# Side chains at the interface of a nanobody and a DUF4224 protein

The target is a DUF4224 domain-containing protein from Comamonadaceae.

Target sequence: MDITLSAAELFAITGYQRPGDQLAELHLQGFHRARRSRVTGQVILERAHYDAICAGARSVNVPRLRPSLRAVA

Starting nanobody, numbered sequentially along the chain: EVQLVESGGGLVQPGGSLRLSCAASGFPNFRGLQIGWVRRAPGKGEELVARLAILRDWTSYADSVKGRFTISADISKNTAYLQMNSLRVEDTAVYYCARTLYDWSSGFYGILYWGQGTLVTVSS

In silico complex, binder last:
Amino acid sequence: MDITLSAAELFAITGYQRPGDQLAELHLQGFHRARRSRVTGQVILERAHYDAICAGARSVNVPRLRPSLRAVA
Amino acid sequence: EVQLVESGGGLVQPGGSLRLSCAASGFPNFRGLQIGWVRRAPGKGEELVARLAILRDWTSYADSVKGRFTISADISKNTAYLQMNSLRVEDTAVYYCARTLYDWSSGFYGILYWGQGTLVTVSS
Repeated sequence: MDITLSAAELFAITGYQRPGDQLAELHLQGFHRARRSRVTGQVILERAHYDAICAGARSVNVPRLRPSLRAVA
Repeated sequence: EVQLVESGGGLVQPGGSLRLSCAASGFPNFRGLQIGWVRRAPGKGEELVARLAILRDWTSYADSVKGRFTISADISKNTAYLQMNSLRVEDTAVYYCARTLYDWSSGFYGILYWGQGTLVTVSS
């Protein structure tokens, strides 16, 4: 089991191939430890971090952000 | 533009079932999203009843609906679902499909984007 997510997994999550776009999307989704490799320039996202964020809270909570009744265009 | 469009609401008797659908469009990659269902009953606040991290197929449910509601997604159709069984009068609400995130620092869920909502009425 790989310690970091593969290129295919990063594309599946973000829908982008460019590392800058990938990183921006990952930060938006809450993966605050995502960063770019100093050597390759590719995004590094640890599997343990990804899994922890995806697992979320044991039970769901009242949303923190103020909700909208309409979709944001 | 991104859109989440809910459907499948209606009038149902207690004990009945409904399946809500959430058609997603405009997202760069649907399978990478975290989706949830939020409901608002008349005169009450919002409750996140179910969430799904689609790619990992991890789910969480509010205690009020555990065992009765199931969230799922069909990646090929860019659509999420909420199967609601054993419906009760207190489940009456407008149900919204939402793009969610888990806020690691606070431990709460945030809502990034909401659909228009679909009304579910449970009554005799």

All structures and effects on binding described here come from computational prediction, not from laboratory experiments.

## CDR2 and the target helix around Cys54

If you make R51S in the starting binder, predicted binding drops sharply. Binder Arg51, in CDR2, hydrogen-bonds to the backbone of target Cys54 and Ala55, whereas the serine variant has no reliable placement on the target. Serine is probably too short to replace arginine's reach. The starting design remains the current lead.

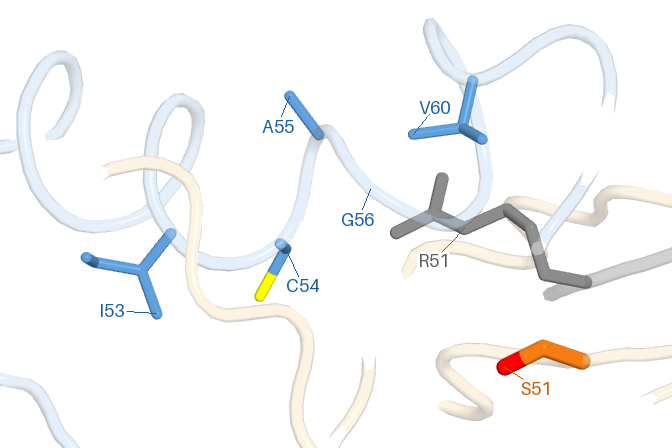
R51S with target Ile53, Cys54 and Ala55, showing the old side chain in gray, the new one in orange and target residues in blue. These views use one predicted model apiece and draw its polar contacts as dashes; some don't hold up in repeat predictions, and the text doesn't count them.

The R56S and I111D variant looks like a far worse binder than the current lead in the prediction. Binder Arg56 rests against target Tyr50 and Cys54 and forms a salt bridge with Asp51, while binder Ile111, in CDR3, grazes target Leu65. The variant finds no convincing binding mode, and either substitution could be responsible.

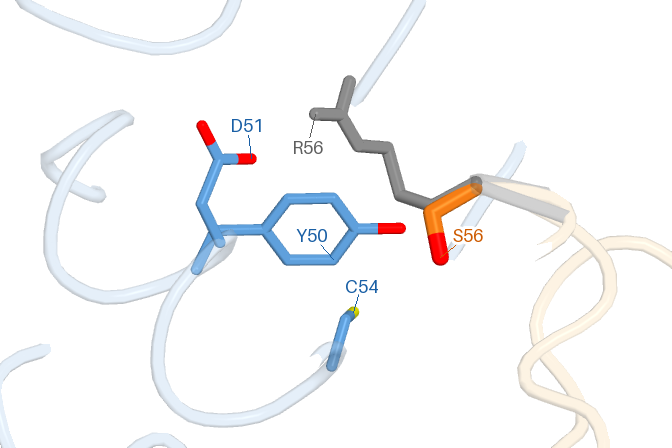
R56S with target Tyr50, Asp51 and Cys54, the variant superimposed on the earlier design's pose.

## CDR1, CDR3 and the target's N-terminal half

With the current lead as the baseline, P28Q leaves predicted affinity about level. Proline and glutamine at this CDR1 position both lie against target Tyr16, and the amide adds no hydrogen bond to the target. The substitution is not kept.

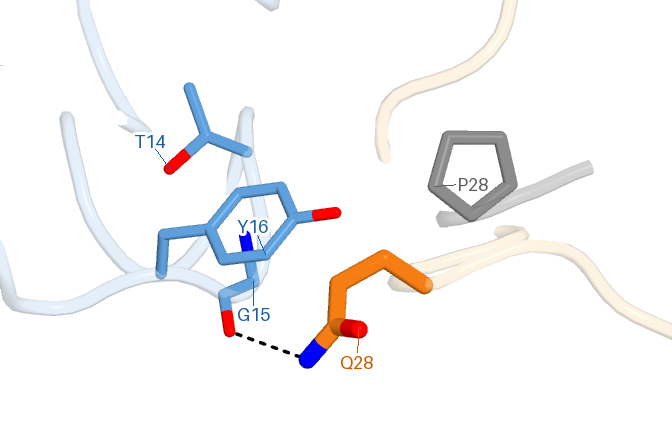
P28Q beside target Thr14, Gly15 and Tyr16.

The Q34R and F108L variant is predicted to bind the target worse. Binder Gln34 sits at the edge of contact with target Gln29, Phe31 and Ile53, and binder Phe108 leans on target Arg64. The variant cannot be placed with confidence. A long, charged arginine may fit poorly near those partly hydrophobic neighbours, but this pair alone cannot assign blame.

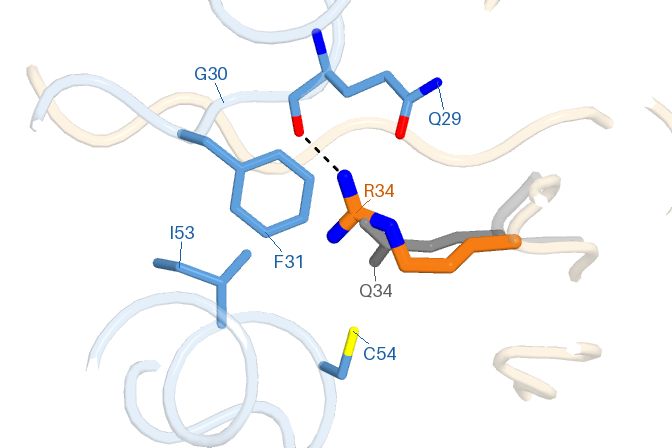
Q34R among target Gln29, Phe31 and Ile53.

The R31G mutant is expected to bind more avidly than the current lead, and replaces it. Binder Arg31 touches target Ala12, while glycine makes no lasting contact. Elsewhere, binder Tyr102 gains contact with target Arg58, and binder Leu55 loses target Ile13. These contacts do not clearly explain the gain, though glycine may let CDR1 settle more comfortably.

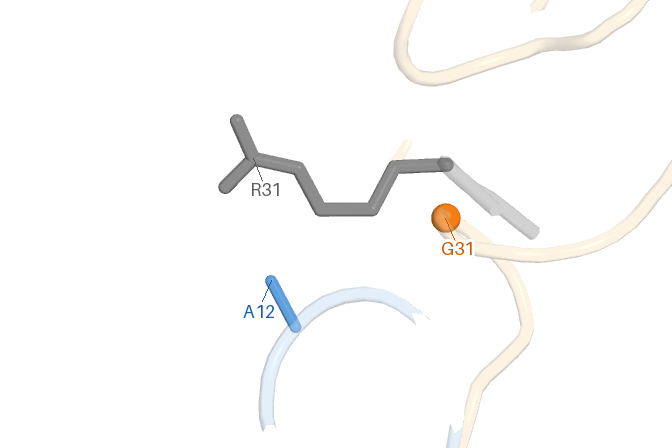
R31G next to target Ala12.

Should I111L and L112F be adopted, the target is predicted to be held far more weakly. In CDR3, position 111 meets target Leu65 with either side chain, but Phe112 fails to keep the contact of Leu112 with target Leu28. Binder Tyr102 also loses a hydrogen bond to the backbone of target Ser59. The ring may be too bulky, although its effect is not isolated.

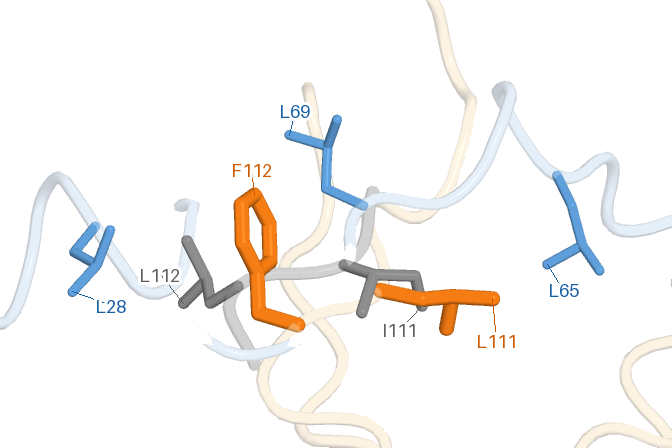
I111L and L112F with target Leu28, Leu65 and Leu69.

If you make P28R and L101Y, predicted binding goes up, and both join R31G in the current lead. Binder Arg28 keeps the contact with target Tyr16 and adds a hydrogen bond to the backbone of Gly15, which proline cannot donate. Binder Tyr101 lies against target Gln29, as leucine does. The new bond plausibly helps, but the credit belongs to the pair.

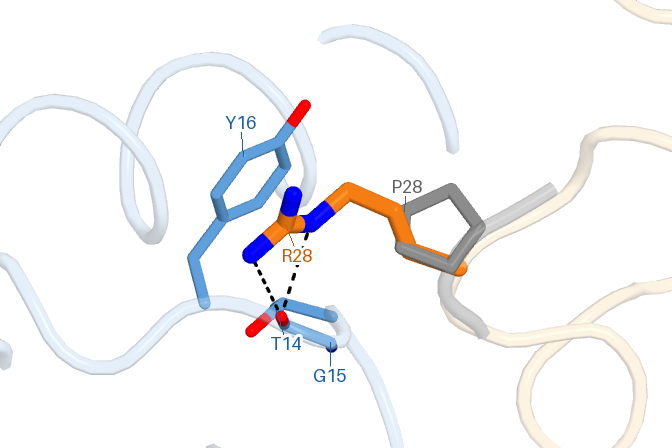
P28R beside target Thr14, Gly15 and Tyr16.

The N29F and S105N variant is modelled as a far worse binder than the current lead. In the lead, binder Asn29 hydrogen-bonds to target Glu25 and the Ile13 backbone and touches Thr14, while binder Ser105 only brushes target Arg58. No dependable pose emerges for the variant. A phenyl ring cannot make those hydrogen bonds, so N29F is the likelier cause.

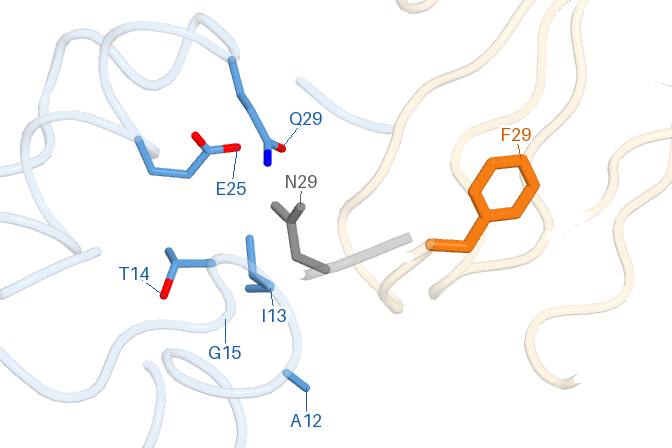
N29F with target Ile13, Thr14 and Glu25, the variant superimposed on the earlier design's pose.

Relative to the current lead, R28Y with R99K greatly lowers predicted affinity. Binder Tyr28 lies along target Ala12 to Gly15 without arginine's hydrogen bond. Binder Arg99 forms a salt bridge with target Glu25, but Lys99 bonds to the backbone of target Gln29 instead. Binder Asn29 loses its bond to that glutamate too. Keeping a charge does not guarantee keeping its partner.

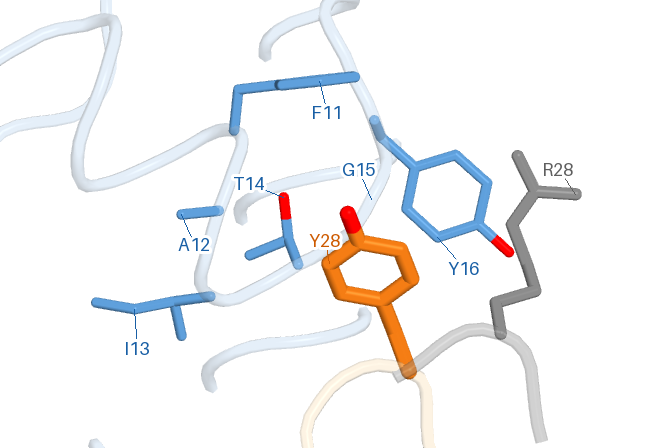
R28Y along the target stretch from Phe11 to Tyr16.

## CDR2 and CDR3 around target Tyr50 to Arg58

The L33E and R56Q variant is computed to bind far worse. Binder Leu33 lies just within reach of target Glu25 and Gln29, and binder Arg56 pairs with target Asp51. The variant's placement is too uncertain to read contacts from. Repulsion between the new glutamate and target Glu25 is one possible cause, and the loss of arginine's charge is another.

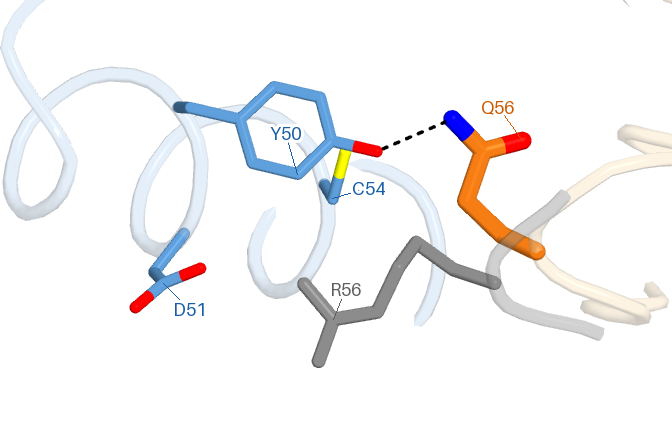
R56Q with target Tyr50, Asp51 and Cys54.

The W104D mutant is expected to bind much as the current lead does, and is not kept. Binder Trp104 spreads across target His32, Ala52, Ile53, Ala57 and Arg58. Aspartate still touches target Ile53 and hydrogen-bonds to His32, while binder Arg51 gains a bond to the target Ile53 backbone. New polar contacts may offset the lost aromatic surface.

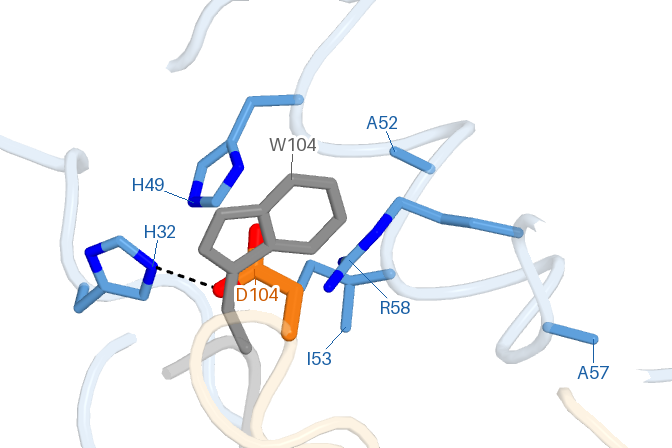
W104D among target His32, Ala52, Ile53, Ala57 and Arg58.

Should W58I and L112D be adopted, the modelled hold on the target becomes far weaker. Binder Ile58 keeps tryptophan's contacts with target Asp51, Cys54 and Ala55. Binder position 112 leaves target Leu28 for a salt bridge with Arg70, and the pose moves, bringing binder Arg56 near the like charge of target Arg47. The new salt bridge apparently cannot pay for the rearrangement.

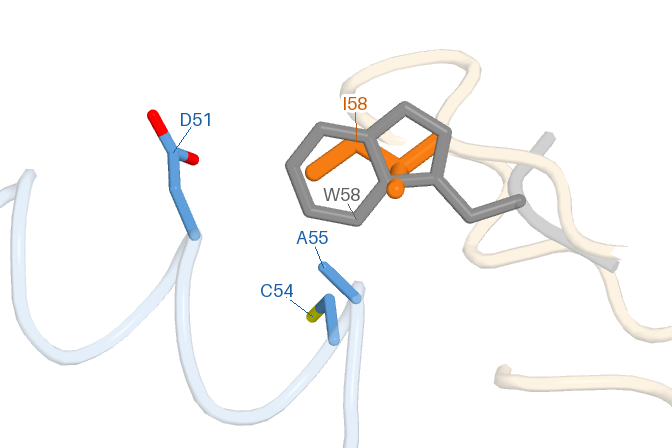
W58I against target Asp51, Cys54 and Ala55.

## CDR3 and the target's C-terminal loop

If you make S106R and G107L, predicted binding goes down. Binder Ser106 skims target Arg66, and binder Gly107 skims target Arg58, Ser59 and Arg64. The new arginine scarcely reaches target Arg64, the leucine finds no stable partner, and the binder shifts, losing contacts with target Pro63. Added bulk and positive charge may suit this arginine-rich loop poorly.

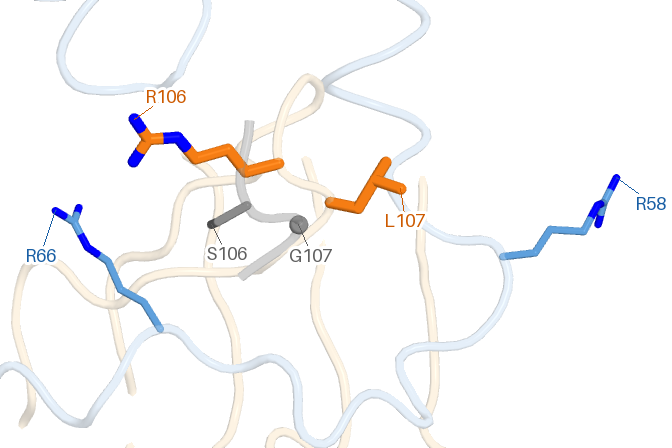
S106R and G107L near target Arg58 and Arg66.

The F108L variant looks like a better binder in the prediction and becomes the current lead. Binder Phe108 touches target Arg64 through Pro67, while leucine touches only Arg64 and Arg66. Elsewhere, binder Leu48 gains target Leu65, and binder Gly32 and Tyr101 gain hydrogen bonds to target Gln29 and Arg66, respectively. The smaller side chain may let the loop seat better. This also casts suspicion on Q34R in the earlier pair, although the background differs.

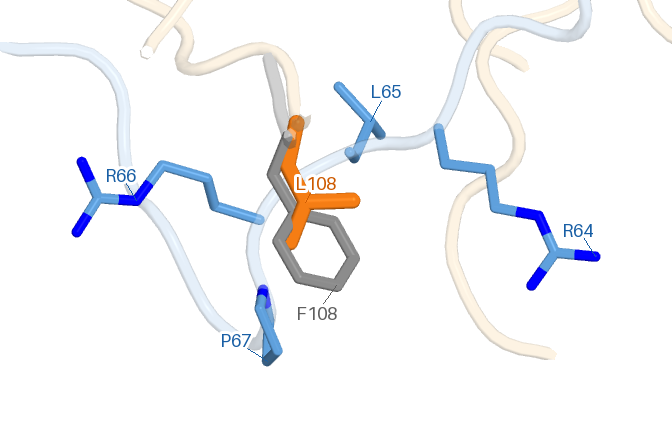
F108L with target Arg64, Leu65, Arg66 and Pro67.

## CDR2 and the contacts at target Cys54 and Pro63

With this lead as the baseline, R51S greatly lowers predicted affinity. Binder Arg51 here hydrogen-bonds to the backbone of target Cys54 and rests on Pro63. Serine holds neither, the pose changes, and contacts made by binder Gln34, Leu48 and Tyr102 disappear. A large loss in two backgrounds suggests that this arginine anchors the interface.

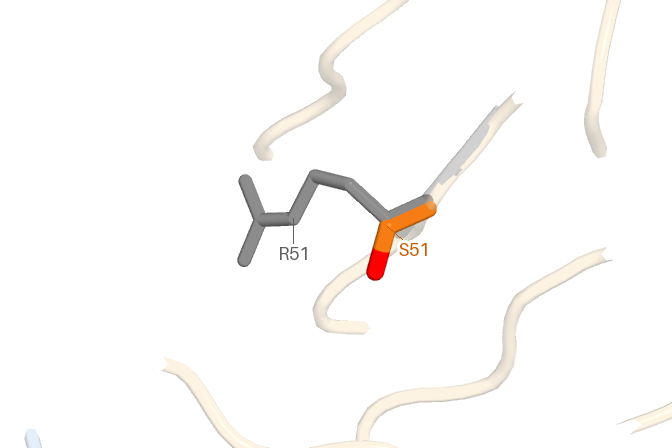
R51S with the old binder superimposed on the new pose and no target residue near enough to draw.

The L55K and Y109H variant is predicted to bind far worse. Binder Leu55 meets target Ile13, while binder Tyr109 lies on target Pro63 and pairs its backbone with those of Arg64 and Arg66. Neither replacement keeps a stable contact, and the binder moves. Both sites probably prefer more hydrophobic surface, but their contributions cannot be separated.

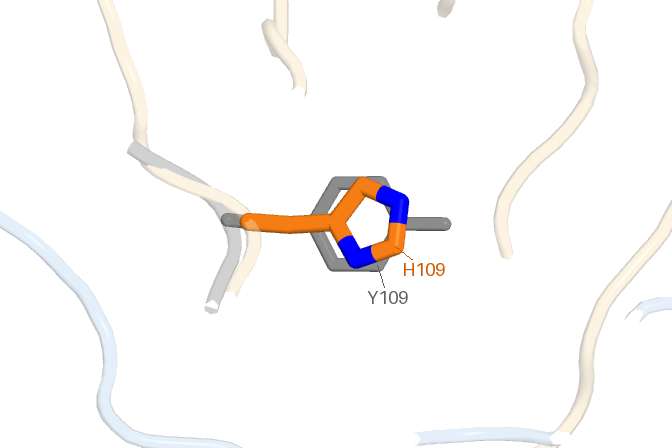
Y109H with the old binder superimposed on the new pose and no target residue near enough to draw.

The R56A mutant is expected to bind about as well as the current lead, and is not kept. Alanine gives up the salt bridge to target Asp51 but still touches Tyr50 and Cys54. The bridge therefore seems dispensable. The earlier losses with R56S and R56Q may owe more to their partners, I111D and L33E, although serine and glutamine are not tested alone.

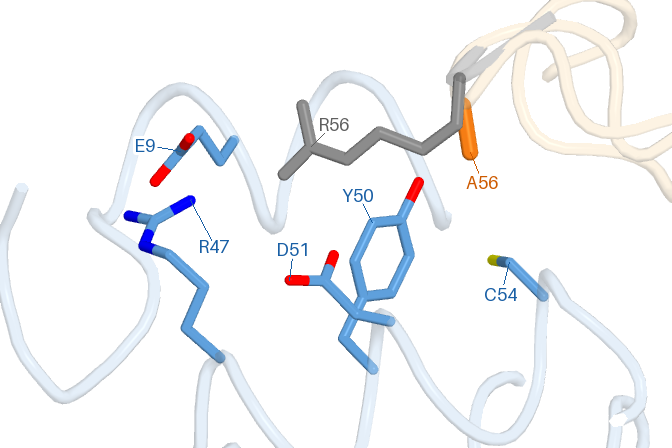
R56A with target Arg47, Tyr50, Asp51 and Cys54.

## The interface as a whole

The best design carries P28R, R31G, L101Y and F108L. It is predicted to bind far better than the start, and its interface is modelled with confidence.

Final sequence: EVQLVESGGGLVQPGGSLRLSCAASGFRNFGGLQIGWVRRAPGKGEELVARLAILRDWTSYADSVKGRFTISADISKNTAYLQMNSLRVEDTAVYYCARTYYDWSSGLYGILYWGQGTLVTVSS

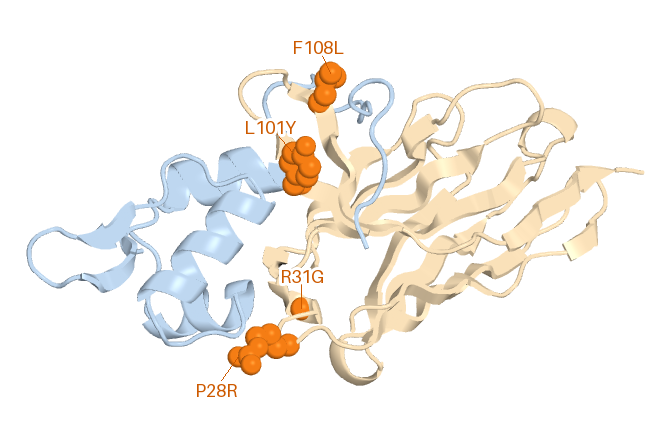
The final complex, with the target in pale blue, the binder in pale orange and side chains that differ from the start as orange spheres.

The predictions most clearly favor arginine at binder position 51, where a long hydrogen-bond donor reaches the backbone of target Cys54. They also favor glycine over arginine at binder position 31, leucine over phenylalanine at 108, and Arg28 together with Tyr101.

On the weaker evidence of paired substitutions, they favor binder Asn29 and Arg99 as polar partners for target Glu25. They likewise favor hydrophobic surface from binder Leu55, Tyr109, Ile111 and Leu112 against target Ile13, Pro63, Leu65 and Leu28, respectively. Binder positions 56 and 104 are more tolerant than their contacts suggest, accepting alanine and aspartate, respectively.

The predictions argue against shortening binder Arg51 to serine. More tentatively, they disfavor acidic side chains at binder positions 33, 111 and 112, positive charge at 34, 55 and 106, and aromatic rings at 29 and 112.